User: How can an antibody grip a helical surface that mixes greasy side chains with arginines and histidines? The target is an anti-sigma B factor antagonist from Catenuloplanes, and the binder is an Fv with heavy (HC) and light (LC) chains.

Target: MPTTRILTRDGPACLEAVGEFDRDNHHEIAAAVRHAISRGHPHITLDLRGVTYLDASAVRTLMACRYLALAHGGGLRVLHANGVVAFVLDATGAGAALSWNG

Starting Fv: VH: QVQLVQSGAEVKKPGSSVKVSCKASGGTLSFYLVGWVRQAPGQGLEWVGSVIPALGQTNYARKFQGRVTITADKSSNIAYMELTSLRFEDTAVYYCARVNPFKGLYEDDDDDDSIDVWGQGTTVTVSS VL: QSALTQPPSASGSPGQSVTISCTGTYNDVAMLDFVSWYQQHAGKVPKLMIFEASKRPSGVPDRFSGSKSGNTASLTVSGLQAEDEADYYCSSLDFLKPRLVFGGGTKLTVL

Model: It has to cover nonpolar patches without leaving charges buried and unpaired. Initially, the HC loops lie against target A30, A64, Y67, L68 and A71, while the LC reaches A56, R60 and M63. Numbering is sequential along each chain. Every structure here is predicted, and each mutation's effect is inferred from the modelled interface rather than measured. Each variant is compared with the template, the best design so far.

User: What does LC A30G do?

Model: It comes out behind in the prediction. The alanine rests on target A56, whereas glycine only grazes A56 and R60. Farther away, HC D108 loses its salt bridge to target R34, and HC Y106 leaves target A30.

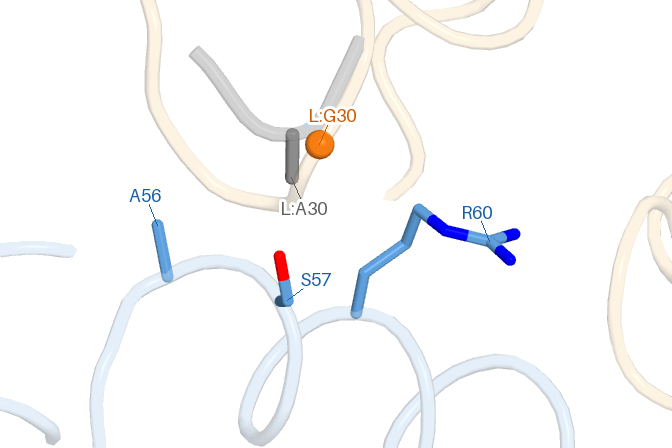
LC A30G near target A56, S57 and R60, with the old side chain gray, the new one orange and target residues blue. The close-ups each come from a single predicted structure, whose polar contacts are dashed; a bond that most other predictions lack is treated as absent in the text.

User: And LC A30V with LC F95Y?

Model: Predicted binding is about level, so the template stays. Valine loses the contact with target A56. Tyrosine keeps phenylalanine's contact with target R60, adding M63 and a backbone hydrogen bond to Y67. Gains and losses may cancel.

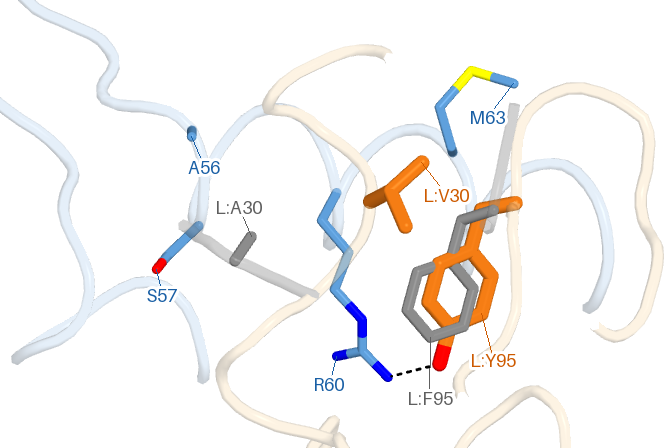
LC F95Y and A30V with target A56, S57, R60 and M63.

User: How about HC L55F with HC L105A?

Model: This variant is a poorer predicted binder, and its placement on the target is uncertain. In the template, HC L55 touches target L70 and A71, and HC L105 covers A30, T61 and A64. Either added bulk at 55 or lost bulk at 105 could be responsible.

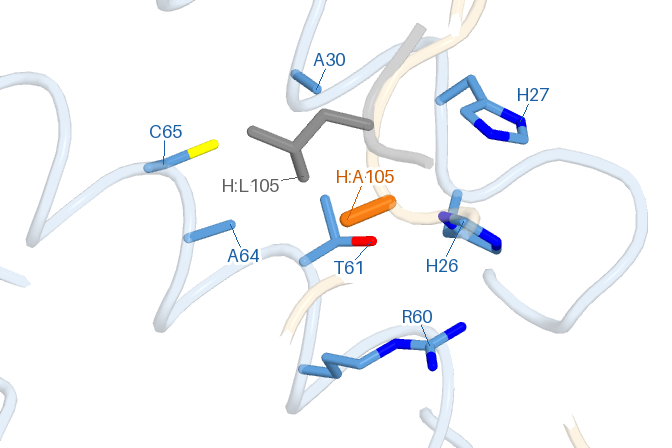
HC L105A with target H26, H27, A30, R60, T61, A64 and C65.

User: What about HC G104I with LC K97F?

Model: The pair is predicted to boost binding and becomes the template. Glycine's backbone hydrogen bond to target H27 gives way to isoleucine lying against R60, whose long stem offers nonpolar surface. LC 97 only skims target Y67 before and after. HC L105 gains target C65 and a backbone hydrogen bond to R34, though the HC K103 hydrogen bond to R60 and the HC D108 salt bridge disappear. Neither mutation can take sole credit.

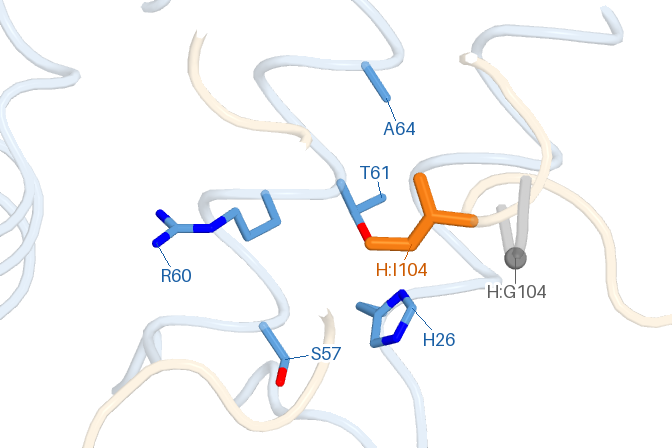
HC G104I with target H26, S57, R60, T61 and A64.

User: What happens with HC L105N?

Model: It is predicted to diminish binding. Leucine nestles among target A30, T61, A64, C65 and L68, but asparagine finds no lasting contact and the Fv shifts. A polar amide probably suits this largely nonpolar patch badly.

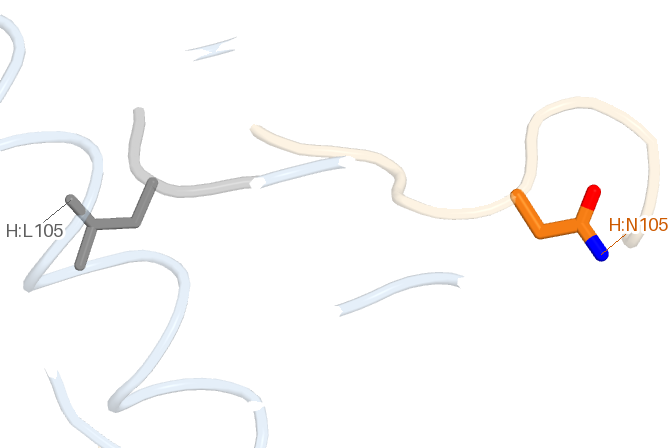
HC L105N, with the old binder laid onto the new pose.

User: And HC I104S?

Model: Serine makes a poorer predicted binder. It merely brushes target H26, R60, T61 and A64, where isoleucine presses against R60. HC L105 also loses target T61, and LC D28 its salt bridge to R60. This suggests that nonpolar bulk at 104 matters.

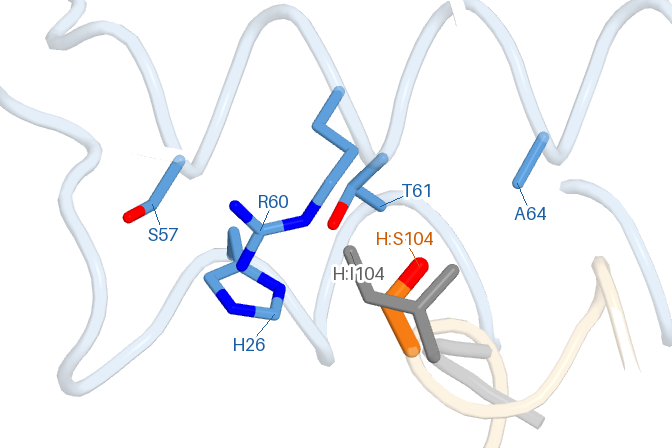
HC I104S with target H26, S57, R60, T61 and A64.

User: What does HC P101G do?

Model: The variant comes out behind in the prediction. Proline hardly reaches target A64, yet with glycine the Fv shifts, HC F102 leaves target L68 and HC I104 leaves R60. The rigid ring may hold the third HC loop in shape for its neighbours.

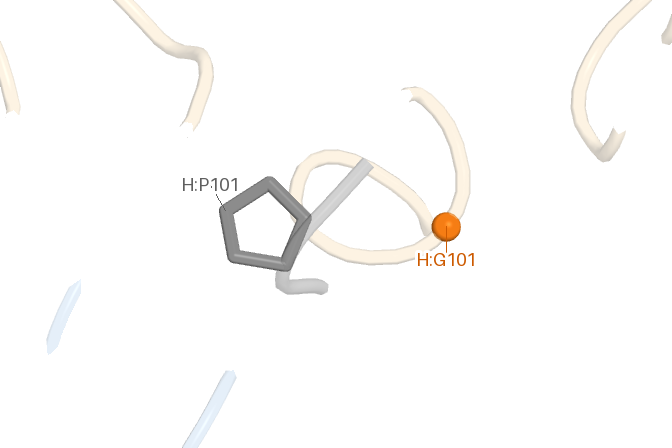
HC P101G, with the old binder laid onto the new pose.

User: How do HC F31W and HC A54F fare together?

Model: They are predicted to diminish binding. Phenylalanine at 31 touches target A71 and H72, while tryptophan holds neither. The new F54 settles on A71, which alanine only grazes, but HC L55 loses that contact. Two enlarged side chains may crowd this end of the helix.

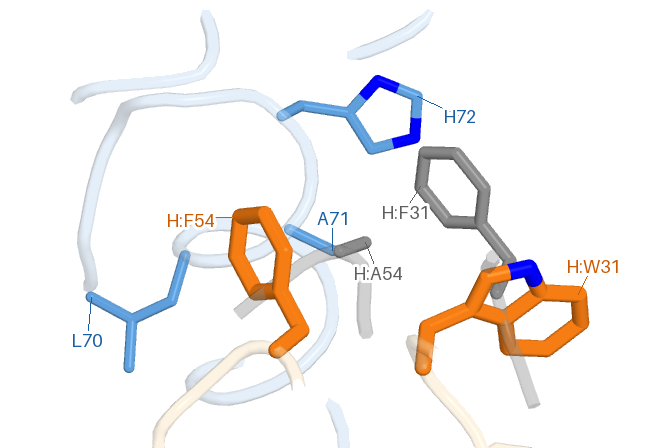
HC F31W and A54F with target L70, A71 and H72.

User: What about LC D94K?

Model: The charge reversal gives a poorer predicted binder. Aspartate forms a salt bridge with target R60, whereas lysine has no stable contact, and the LC D28 bridge to R60 goes too. The arginine probably repels the new positive charge.

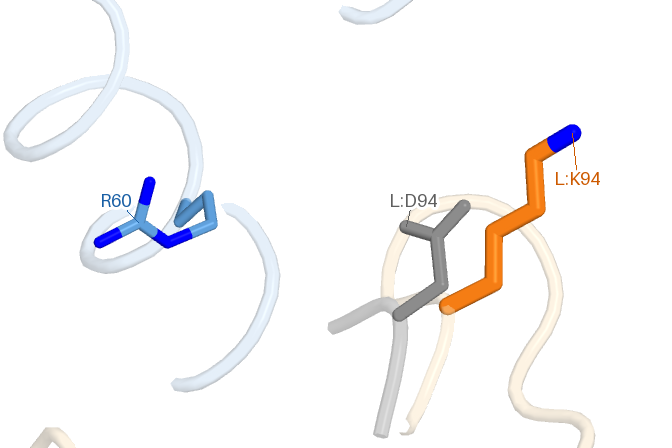
LC D94K with target R60.

User: And LC F97M?

Model: The prediction is essentially unchanged, and phenylalanine stays. Both side chains only skim target Y67. HC I104 gains target H26 while LC D94 loses its bridge to R60, so that bridge alone may not explain the D94K result.

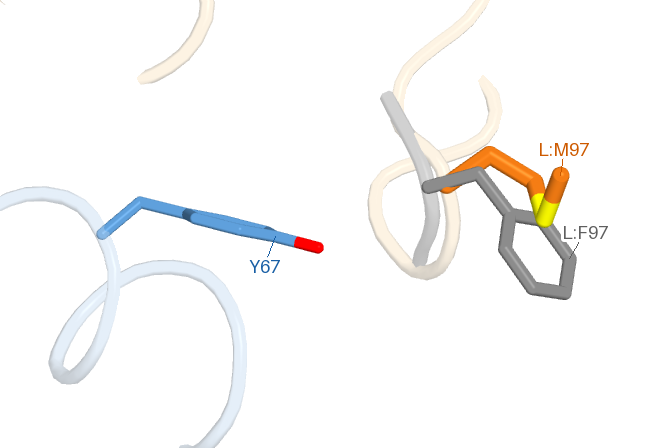
LC F97M with target Y67.

User: What happens with HC F31M?

Model: It comes out ahead in the prediction and is carried into the template. Methionine keeps target A71 but gives up H72, while LC F97 gains target M63 and G93. A slimmer, flexible side chain may let the Fv settle better, though the local contacts don't explain the gain.

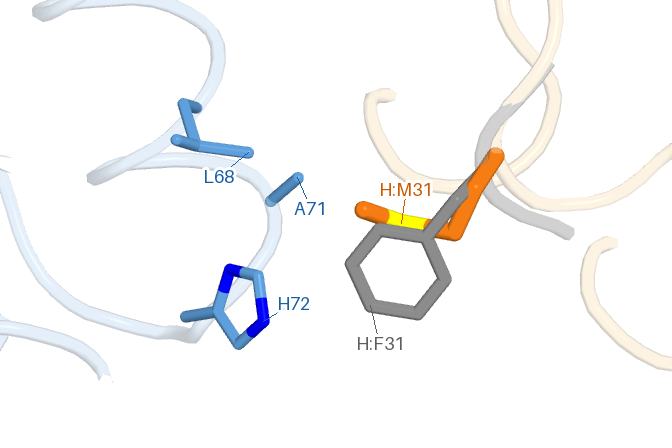
HC F31M with target L68, A71 and H72.

User: How about HC L105I with LC N27A?

Model: This variant is a poorer predicted binder. Isoleucine keeps all of leucine's partners, including the backbone hydrogen bond to target R34. Alanine loses asparagine's backbone hydrogen bond to target R60. That loss is a plausible cause, but isoleucine's different branching could also contribute.

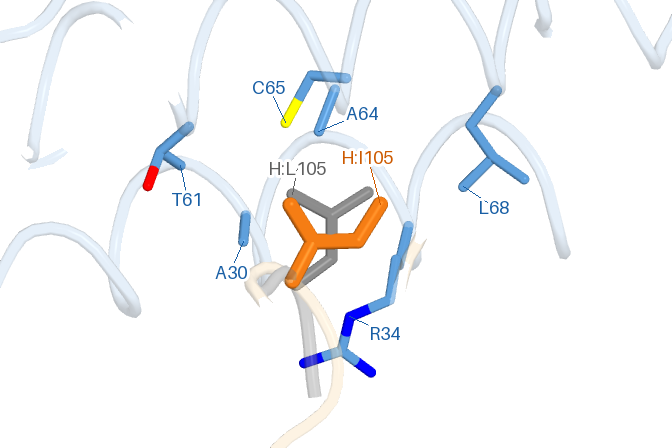
HC L105I with target A30, R34, T61, A64, C65 and L68.

User: What does LC P98L do?

Model: Leucine is predicted to diminish binding. It lies against target Y67 as proline does, but neighbouring LC F97 loses target M63 and G93. In this template, proline may help position the loop.

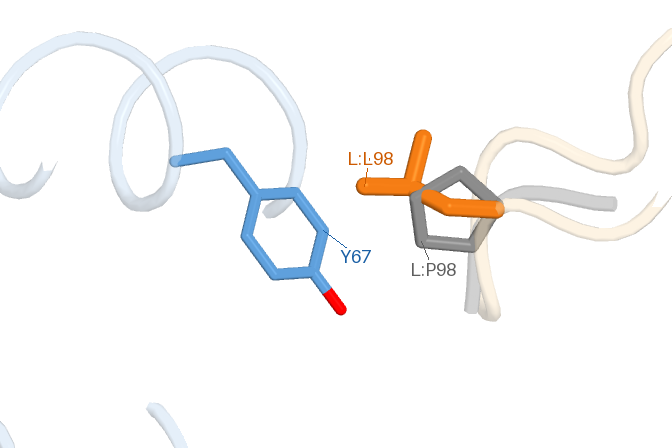
LC P98L with target Y67.

User: And HC L55I?

Model: It yields a better predicted binder, which becomes the template. Both isomers cover target Y67, L70 and A71, and HC A54 now also rests on A71. Branching nearer the backbone may give a snugger fit to the helix.

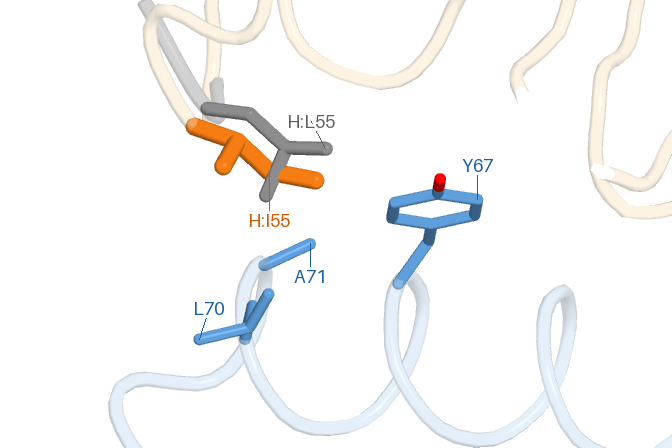
HC L55I with target Y67.

User: What about LC V29G with LC P98L?

Model: Together they roughly tie in the prediction, and neither is kept. Glycine gives up most of valine's contact with target R23. Leucine retains target Y67, while LC F97 loses M63 but this time keeps G93. The contacts don't show whether V29G or the changed template offsets the earlier cost of P98L.

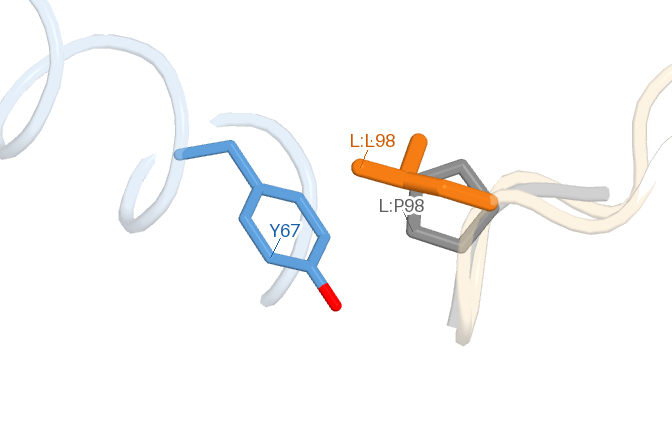
LC P98L with target Y67.

User: Which design is best overall?

Model: The one carrying HC F31M, L55I and G104I with LC K97F. It is a far better predicted binder than the start, with a confidently modelled interface.

Final Fv: VH: QVQLVQSGAEVKKPGSSVKVSCKASGGTLSMYLVGWVRQAPGQGLEWVGSVIPAIGQTNYARKFQGRVTITADKSSNIAYMELTSLRFEDTAVYYCARVNPFKILYEDDDDDDSIDVWGQGTTVTVSS VL: QSALTQPPSASGSPGQSVTISCTGTYNDVAMLDFVSWYQQHAGKVPKLMIFEASKRPSGVPDRFSGSKSGNTASLTVSGLQAEDEADYYCSSLDFLFPRLVFGGGTKLTVL

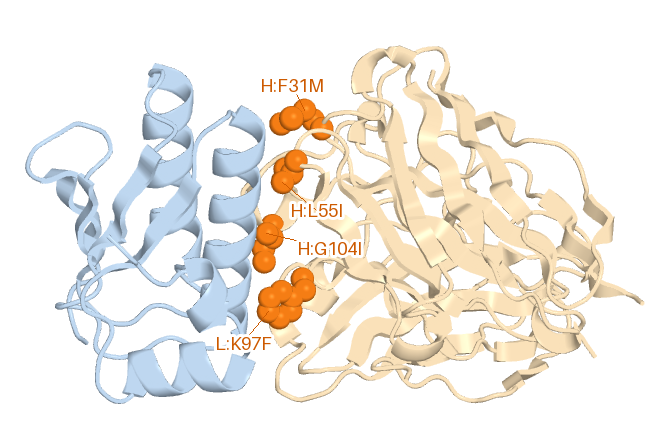
The final complex, with the target pale blue, the binder pale orange and side chains that differ from the start as orange spheres.

User: What does this target want from a binder?

Model: The predictions favor well-fitted nonpolar side chains along its helices: leucine at HC 105 against target A30, T61, A64, C65 and L68, and isoleucine at HC 104 against R60. Around target Y67, L70 and A71, they favor isoleucine at HC 55 and methionine at HC 31, with HC F102 covering Y67 and L68. Target R60 also takes polar partners, LC D94 and N27, while LC F97 covers M63 and G93.

They favor keeping HC P101 and, less firmly, LC P98. They argue against asparagine at HC 105, serine at HC 104, glycine at LC 30, a positive charge at LC 94, and enlarging HC 31 and 54 together.